Engineer: A tryptophan sits on a loop of this target, a glyoxalase-like domain-containing protein from Actinomycetota. We start with a 93-residue minibinder against it.

Target: MGIQLQNVVIDAADAGKLAGFWAAATGWEAADWSSAEEAVVRNPDGGPHLYFMRVPEARAGKNRVHLDVGPAEGGSASREIERLTGLGARVLSEHESHTVLADPEGNEFCVTGERD

Starting binder: GKSITINKKEKIEVEFDKKEKRLRIRSGSQELEIYDLPIIENLARRLLSVQKKGGFLSDEQMNELVTLSKHSRYSDKLKITRSGDNLIIEVKD

Structure prediction before any mutation:
Amino acid sequence: MGIQLQNVVIDAADAGKLAGFWAAATGWEAADWSSAEEAVVRNPDGGPHLYFMRVPEARAGKNRVHLDVGPAEGGSASREIERLTGLGARVLSEHESHTVLADPEGNEFCVTGERD
Amino acid sequence: GKSITINKKEKIEVEFDKKEKRLRIRSGSQELEIYDLPIIENLARRLLSVQKKGGFLSDEQMNELVTLSKHSRYSDKLKITRSGDNLIIEVKD
């Protein structure tokens, strides 16, 4: 009964580049057919996947949805945040239990965990 | 006609002429020729990937193809749907 979350679809100015960031962030595979027009980053657990689709509209205002991520088992929030900023993310704000970042196209997301 | 039904157990063969914007898809005794669609290169890239990997659609590839027809900036002349192990590609005139 109910609906199942199958994909998260993210509108993008350049789908392939944004998918490249999220593939590197997650360690998931980007499909080999990905392009600036469309891309997918495949969740190895079978879903939900991250789909990216180019749209002509520029981003306006704060996103009403954001992804919530954290370091994989044995990882560190501080190291992952440093790695993500090296990939093109930007720190927006720091809080006790999480850090808010923007991906390369300005989409807000959170990395859970206390910074060292 | 203007449709092809591809079962997961059927090997596809794909030819794409980028200059003429012509995509030909064969499966079993069926053939679909698609000409001059706005999304033809996107469709061709996905199907050529299937052919490169053995020519049989996986569940993942079928689901990905269905998402192609949902993109609003592409013509409503292309409809891709999935019914169980069958992928239906339909092109309107």

How do they meet?

Analyst: The structures and binding effects here are all computed, and none is measured. That tryptophan is the target's Trp33. The binder's first helix faces it and the acidic Asp32 and Glu38, while the second reaches Trp33, Arg42 and the strand residues Tyr51 and Met53. Each design is compared with its parent, the best so far.

Engineer: What does R46M+L68I do?

Analyst: It comes out ahead in the prediction and becomes the parent. On the first helix, Met46 keeps the old arginine's contact with target Trp33 but gives up its salt bridge to Glu38. On the second, Leu68 only grazed Glu38, whereas Ile68 nestles against the target's Trp33, Glu38, Tyr51 and Met53. Better nonpolar packing is a plausible cause, though the mutations share the credit.

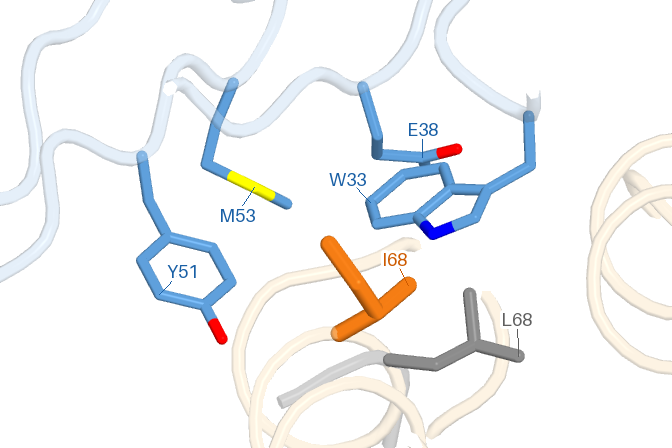
L68I is shown beside Trp33, Glu38, Tyr51 and Met53, with the old side chain gray, the new one orange and target residues blue. Dashes in these pictures mark polar contacts in a single prediction; the description keeps to bonds found in a majority of the models.

Engineer: What about I68K+H71I?

Analyst: Computed binding drops sharply, and the binder has no reliable placement. Lysine brings a charge into Ile68's largely nonpolar surroundings, which is probably costly, but replacing the binder's His71, which rests on target Met53, may matter too.

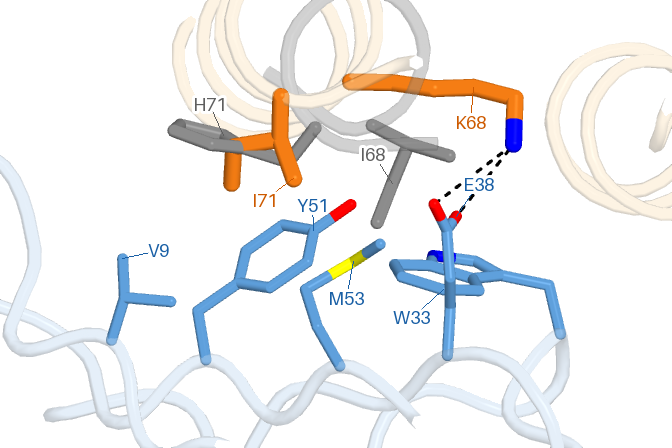
I68K+H71I is shown with target Val9, Trp33, Glu38, Tyr51 and Met53.

Engineer: And E60T, on the second helix?

Analyst: It is predicted to be harmless but no gain, so the parent stays. Glu60 both touches target Arg42 and forms a salt bridge with it. Threonine keeps only the touch, suggesting that this charge pair is dispensable.

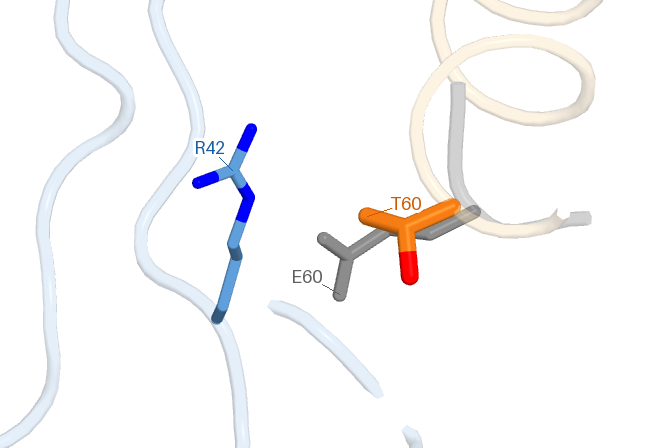
E60T is shown beside target Arg42.

Engineer: How does R45A+R73W fare?

Analyst: It is a poorer predicted binder. In the parent, Arg45 lies against target Trp33, and alanine would lose most of that surface. Tryptophan removes a like-charge pairing between the binder's loop residue Arg73 and target Arg54, but adds bulk. The modelled complex is too uncertain to show which matters.

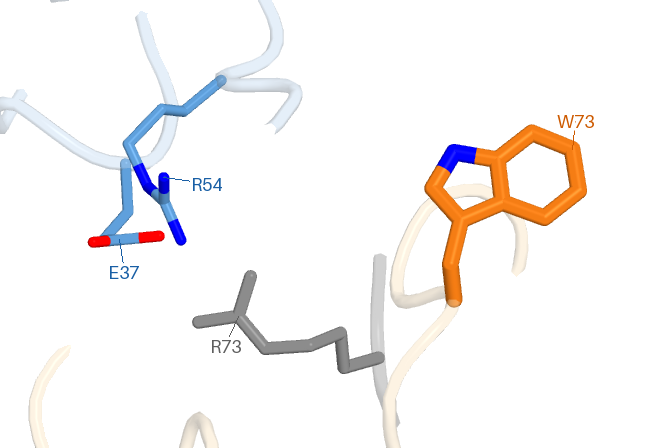
R73W, laid onto the parent's pose, is shown near target Glu37 and Arg54.

Engineer: What happens with R45I+M46E?

Analyst: It falls far behind in the prediction, with no trustworthy binding arrangement. Both original side chains lean on target Trp33. Glutamate also adds negative charge to a helix facing the target's Asp32 and Glu38, so disrupted packing and repulsion are both possible.

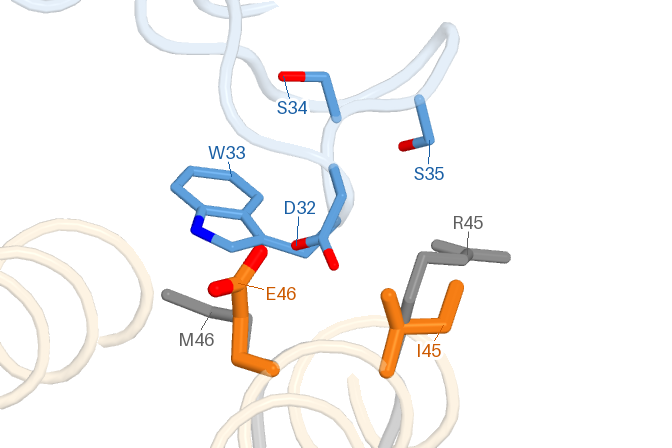
R45I+M46E, laid onto the parent's pose, is shown with target Asp32, Trp33, Ser34 and Ser35.

Engineer: What of K53R+T67Q?

Analyst: The pair is expected to hurt badly, and its docking is unresolved. Binder Lys53 pairs with target Asp32 while sitting near the like-charged Arg42, and Thr67 on the second helix touches target Tyr51. Arginine keeps the charge and glutamine stays polar, so the old contacts offer no clear explanation.

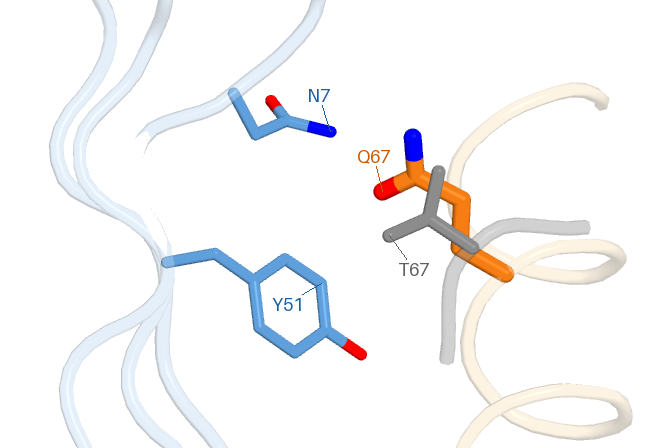
T67Q is shown beside target Asn7 and Tyr51.

Engineer: And R45N+T67R?

Analyst: Computed binding goes down, leaving no dependable model of the complex. Asparagine may be too short to replace Arg45 against target Trp33, while arginine puts a long, charged chain where compact Thr67 meets target Tyr51.

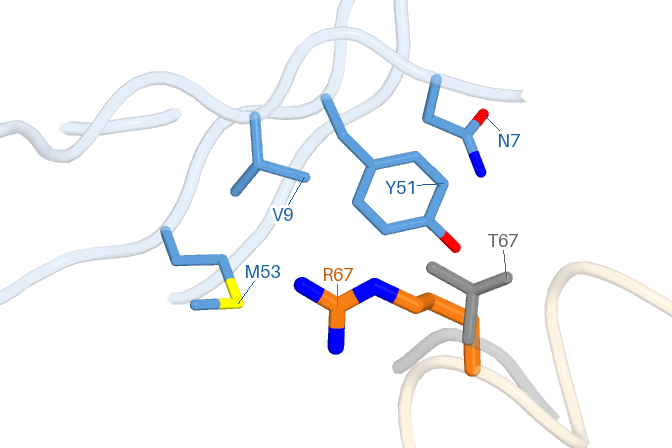
T67R is shown with target Asn7, Val9, Tyr51 and Met53.

Engineer: What does N42H do alone?

Analyst: It is predicted to be harmful. Binder Asn42, on the first helix, hydrogen-bonds to target Glu38. Histidine can also donate a hydrogen bond, but its rigid ring may not suit that geometry. Its placement is too uncertain to tell.

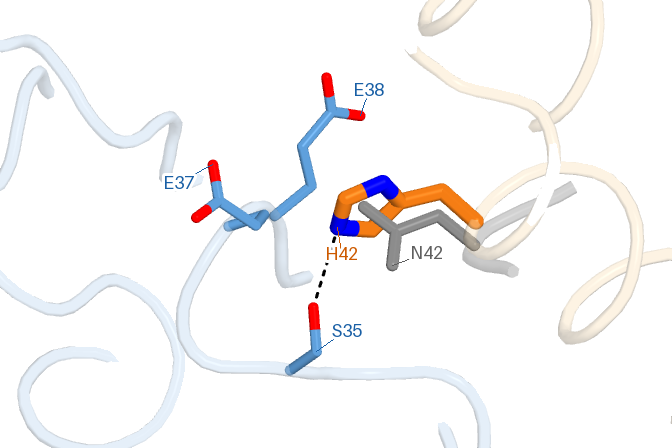
N42H is shown near target Ser35, Glu37 and Glu38.

Engineer: How about N63V+I68F?

Analyst: That is a much poorer predicted binder, and it does not settle into a credible position. Binder Asn63 only brushes target Tyr51, so Ile68 has more to lose. Phenylalanine is nonpolar too, but may have the wrong shape for the space between target Trp33 and Met53. Valine could also weaken the second helix.

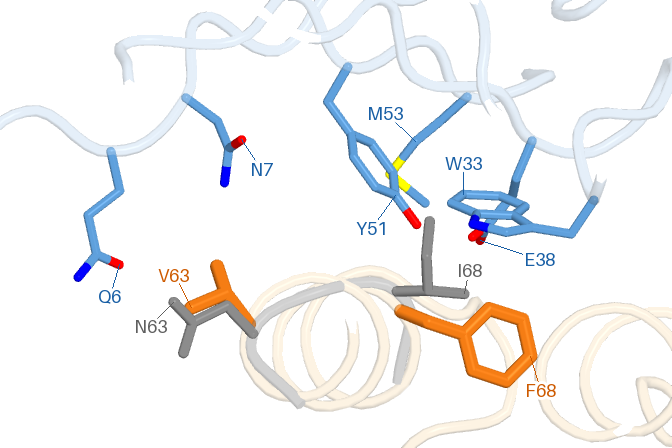
N63V+I68F is shown with target Asn7, Trp33, Glu38, Tyr51 and Met53.

Engineer: What comes of K53H+Y74K?

Analyst: Computed binding goes up, and this becomes the parent. His53 hardly reaches target Asp32, losing the lysine's salt bridge but also its closeness to the positive Arg42. In the binder's loop, Tyr74 had no lasting contact, whereas Lys74 pairs with target Glu37. Nearby, binder Ser72 gains a hydrogen bond to Glu38, and Arg73 now lies against target Val55 and pairs with Glu57. Better charge matching may explain it, though neither mutation is isolated.

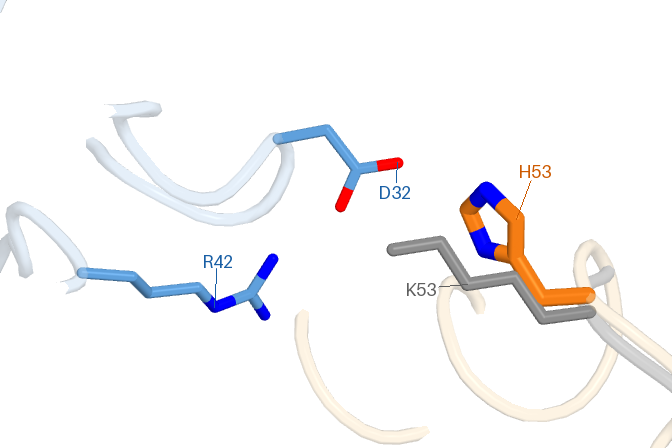
K53H is shown beside target Asp32 and Arg42.

Engineer: What about N42I?

Analyst: Predicted binding is essentially unchanged, and the parent stays. Isoleucine trades the asparagine's hydrogen bond to target Glu38 for simple contact with that residue, so the bond does not appear essential.

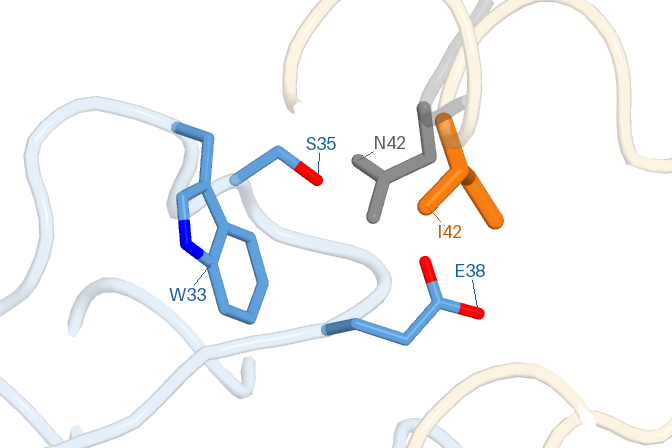
N42I is shown with target Trp33, Ser35 and Glu38.

Engineer: And I68L, restoring the starting residue?

Analyst: It comes out behind in the prediction. Leucine touches only target Glu38, losing Trp33, Tyr51 and Met53. The binder's Ser72 also loses its bond to Glu38, and Arg73 leaves target Val55. The two isomers differ in where they branch, so this single mutation suggests that shape matters here beyond hydrophobicity.

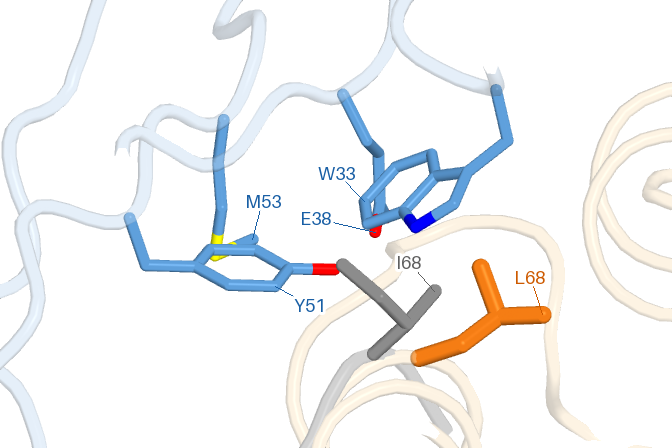
I68L is shown with target Trp33, Glu38, Tyr51 and Met53.

Engineer: How does M46G+K74R do?

Analyst: It is predicted to be very harmful, with no clear bound arrangement. Glycine removes the side chain that meets target Trp33 and tends to destabilize helices. Arginine could in principle keep Lys74's pairing with target Glu37, so M46G is the likelier, though unproven, cause.

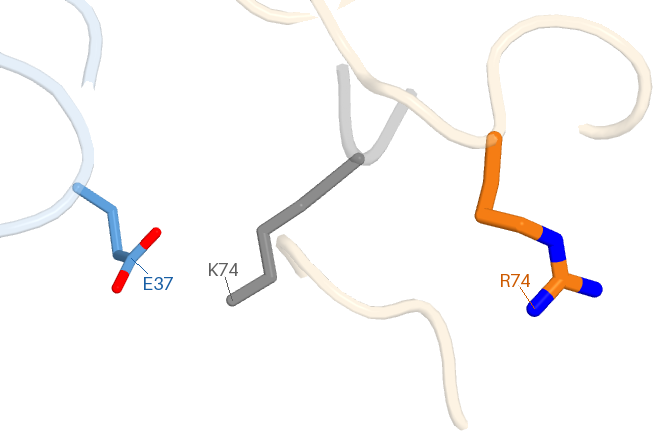
K74R, laid onto the parent's pose, is shown near target Glu37.

Engineer: What about K52H+E60S?

Analyst: Computed binding falls steeply, and the complex is poorly defined. The parent's Lys52, on the first helix, forms a salt bridge with target Asp32, as Glu60 does with target Arg42. Both charges go. Since threonine at 60 was tolerated in an earlier parent, suspicion falls more on losing Lys52.

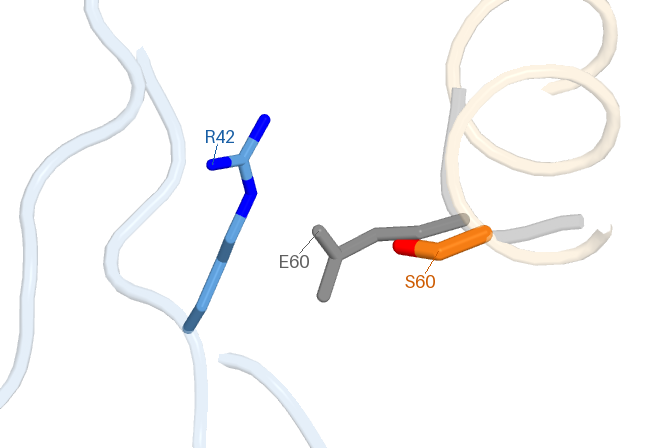
E60S is shown beside target Arg42.

Engineer: And E64Y by itself?

Analyst: It is expected to hurt a great deal. From the second helix, Glu64 hydrogen-bonds to target Trp33, lies against Trp33 and Val40, and forms a salt bridge with Arg42. A bulky, neutral tyrosine probably cannot do all these jobs, and the prediction finds no convincing fit.

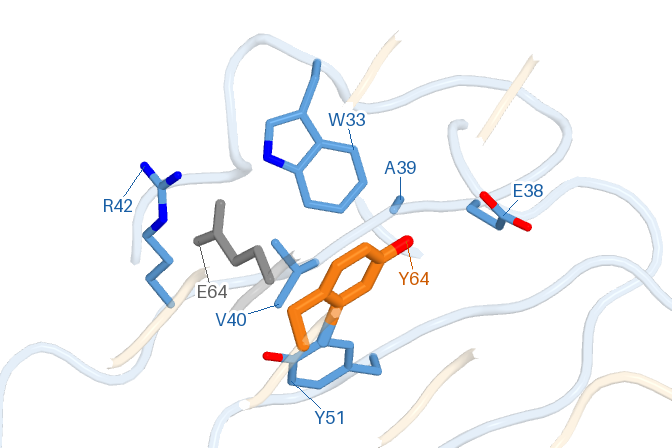
E64Y is shown with target Trp33, Val40, Arg42 and Tyr51.

Engineer: What does E60K+E64H give?

Analyst: A far poorer predicted binder, whose position on the target is doubtful. Both glutamates that pair with target Arg42 disappear, and lysine could repel it. Histidine is also unlikely to reproduce Glu64's hydrogen bond to target Trp33.

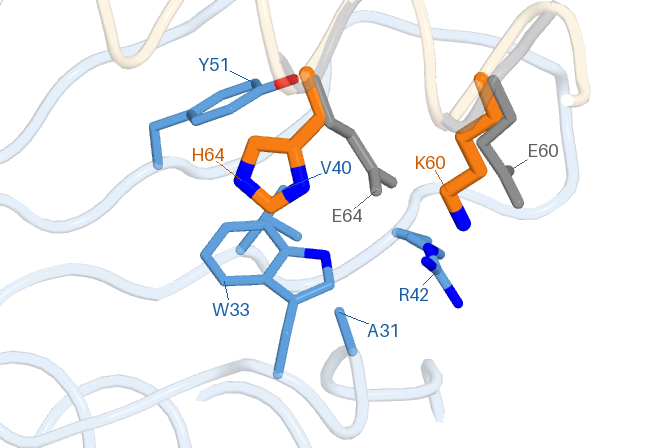
E60K+E64H, laid onto the parent's pose, is shown with target Trp33, Val40, Arg42 and Tyr51.

Engineer: How about T67W+R73N?

Analyst: The prediction puts it behind the parent. Trp67 extends the threonine's contact with target Tyr51 to Val9, Glu38 and Met53. However, binder Ile68 loses Tyr51 and Met53, and Glu60 no longer nestles against target Arg42. Asn73 keeps neither the arginine's contact with target Val55 nor its salt bridge to Glu57. The large ring may displace its neighbor, so its new contacts need not be a net gain.

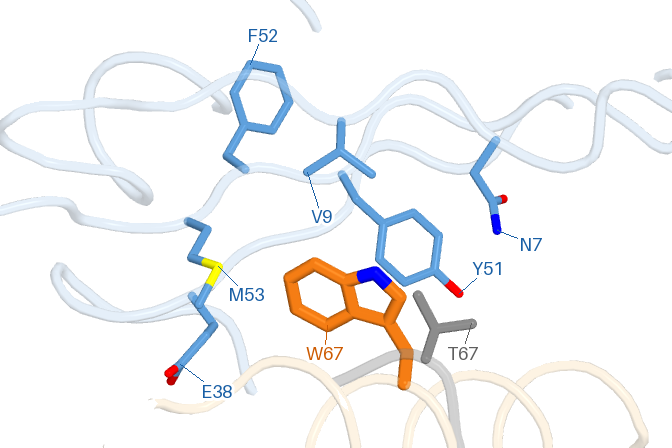
T67W is shown with target Val9, Glu38, Tyr51 and Met53.

Engineer: And E64L+R73Q?

Analyst: Computed binding goes far down, and no reliable complex emerges. Leucine can offer nonpolar contact but not Glu64's polar bonds to target Trp33 and Arg42. Glutamine lacks the charge that pairs Arg73 with target Glu57. Either loss could contribute.

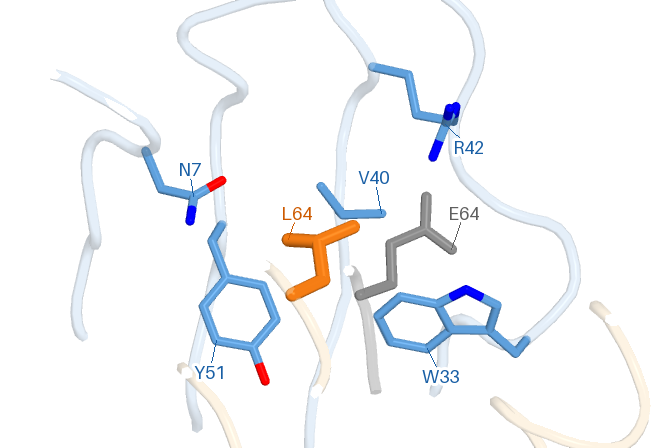
E64L is shown with target Trp33, Val40, Arg42 and Tyr51.

Engineer: What does N42S do?

Analyst: It comes out far ahead in the prediction and is carried forward. Serine keeps the hydrogen bond to target Glu38 with a shorter side chain. Binder Arg45 leaves the side of target Trp33, settles against Ser35 and gains a salt bridge to Glu38, while binder Ser72 loses its bond to Glu38. The smaller residue may make room for Arg45, which would fit the larger isoleucine and histidine bringing no predicted gain.

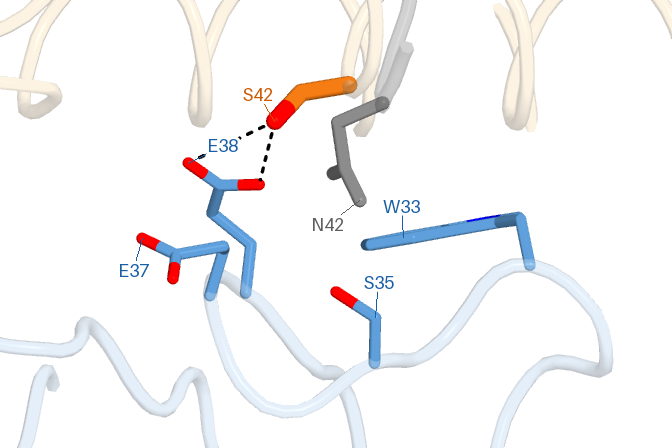
N42S is shown with target Trp33, Ser35, Glu37 and Glu38.

Engineer: Which design is best overall?

Analyst: That last one, carrying N42S+R46M+K53H+L68I+Y74K. It is a much better predicted binder than the start, with a confidently modelled interface.

Final binder: GKSITINKKEKIEVEFDKKEKRLRIRSGSQELEIYDLPIIESLARMLLSVQKHGGFLSDEQMNELVTISKHSRKSDKLKITRSGDNLIIEVKD

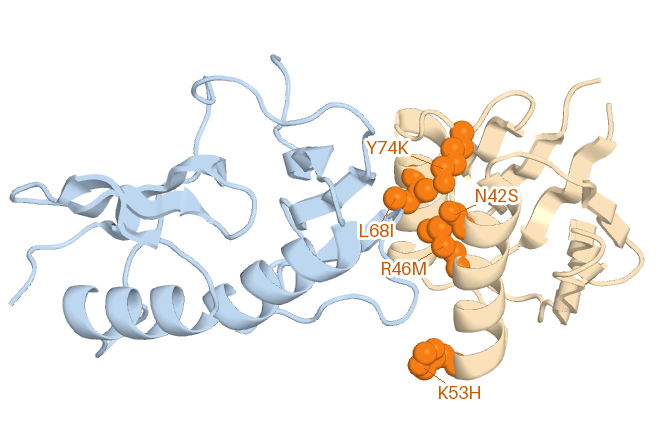
The final complex shows the target in pale blue and the binder in pale orange, with side chains that differ from the start as orange spheres.

Engineer: So what does this target want from a binder?

Analyst: The predictions favor a close fit around its Trp33, ringed by matching charges. On the binder, that means isoleucine at 68 against Trp33, Tyr51 and Met53, methionine at 46 beside Trp33, and glutamate at 64 linking Trp33 and Arg42. A small serine at 42 bonds to target Glu38, while Arg45 reaches Glu38, Ser35 and the Trp33 backbone.

Around the rim, they favor the binder's Lys52, Arg73 and Lys74 opposite the target's Asp32, Glu57 and Glu37, respectively, although these and Met46 change only in paired mutations. Position 60 tolerates threonine. The clearest things to avoid are leucine at 68, histidine at 42 and tyrosine at 64. Paired mutations also caution against any other replacement of Glu64, charge or a ring at 68, side chains larger than threonine at 67, and giving up Arg45 or Met46.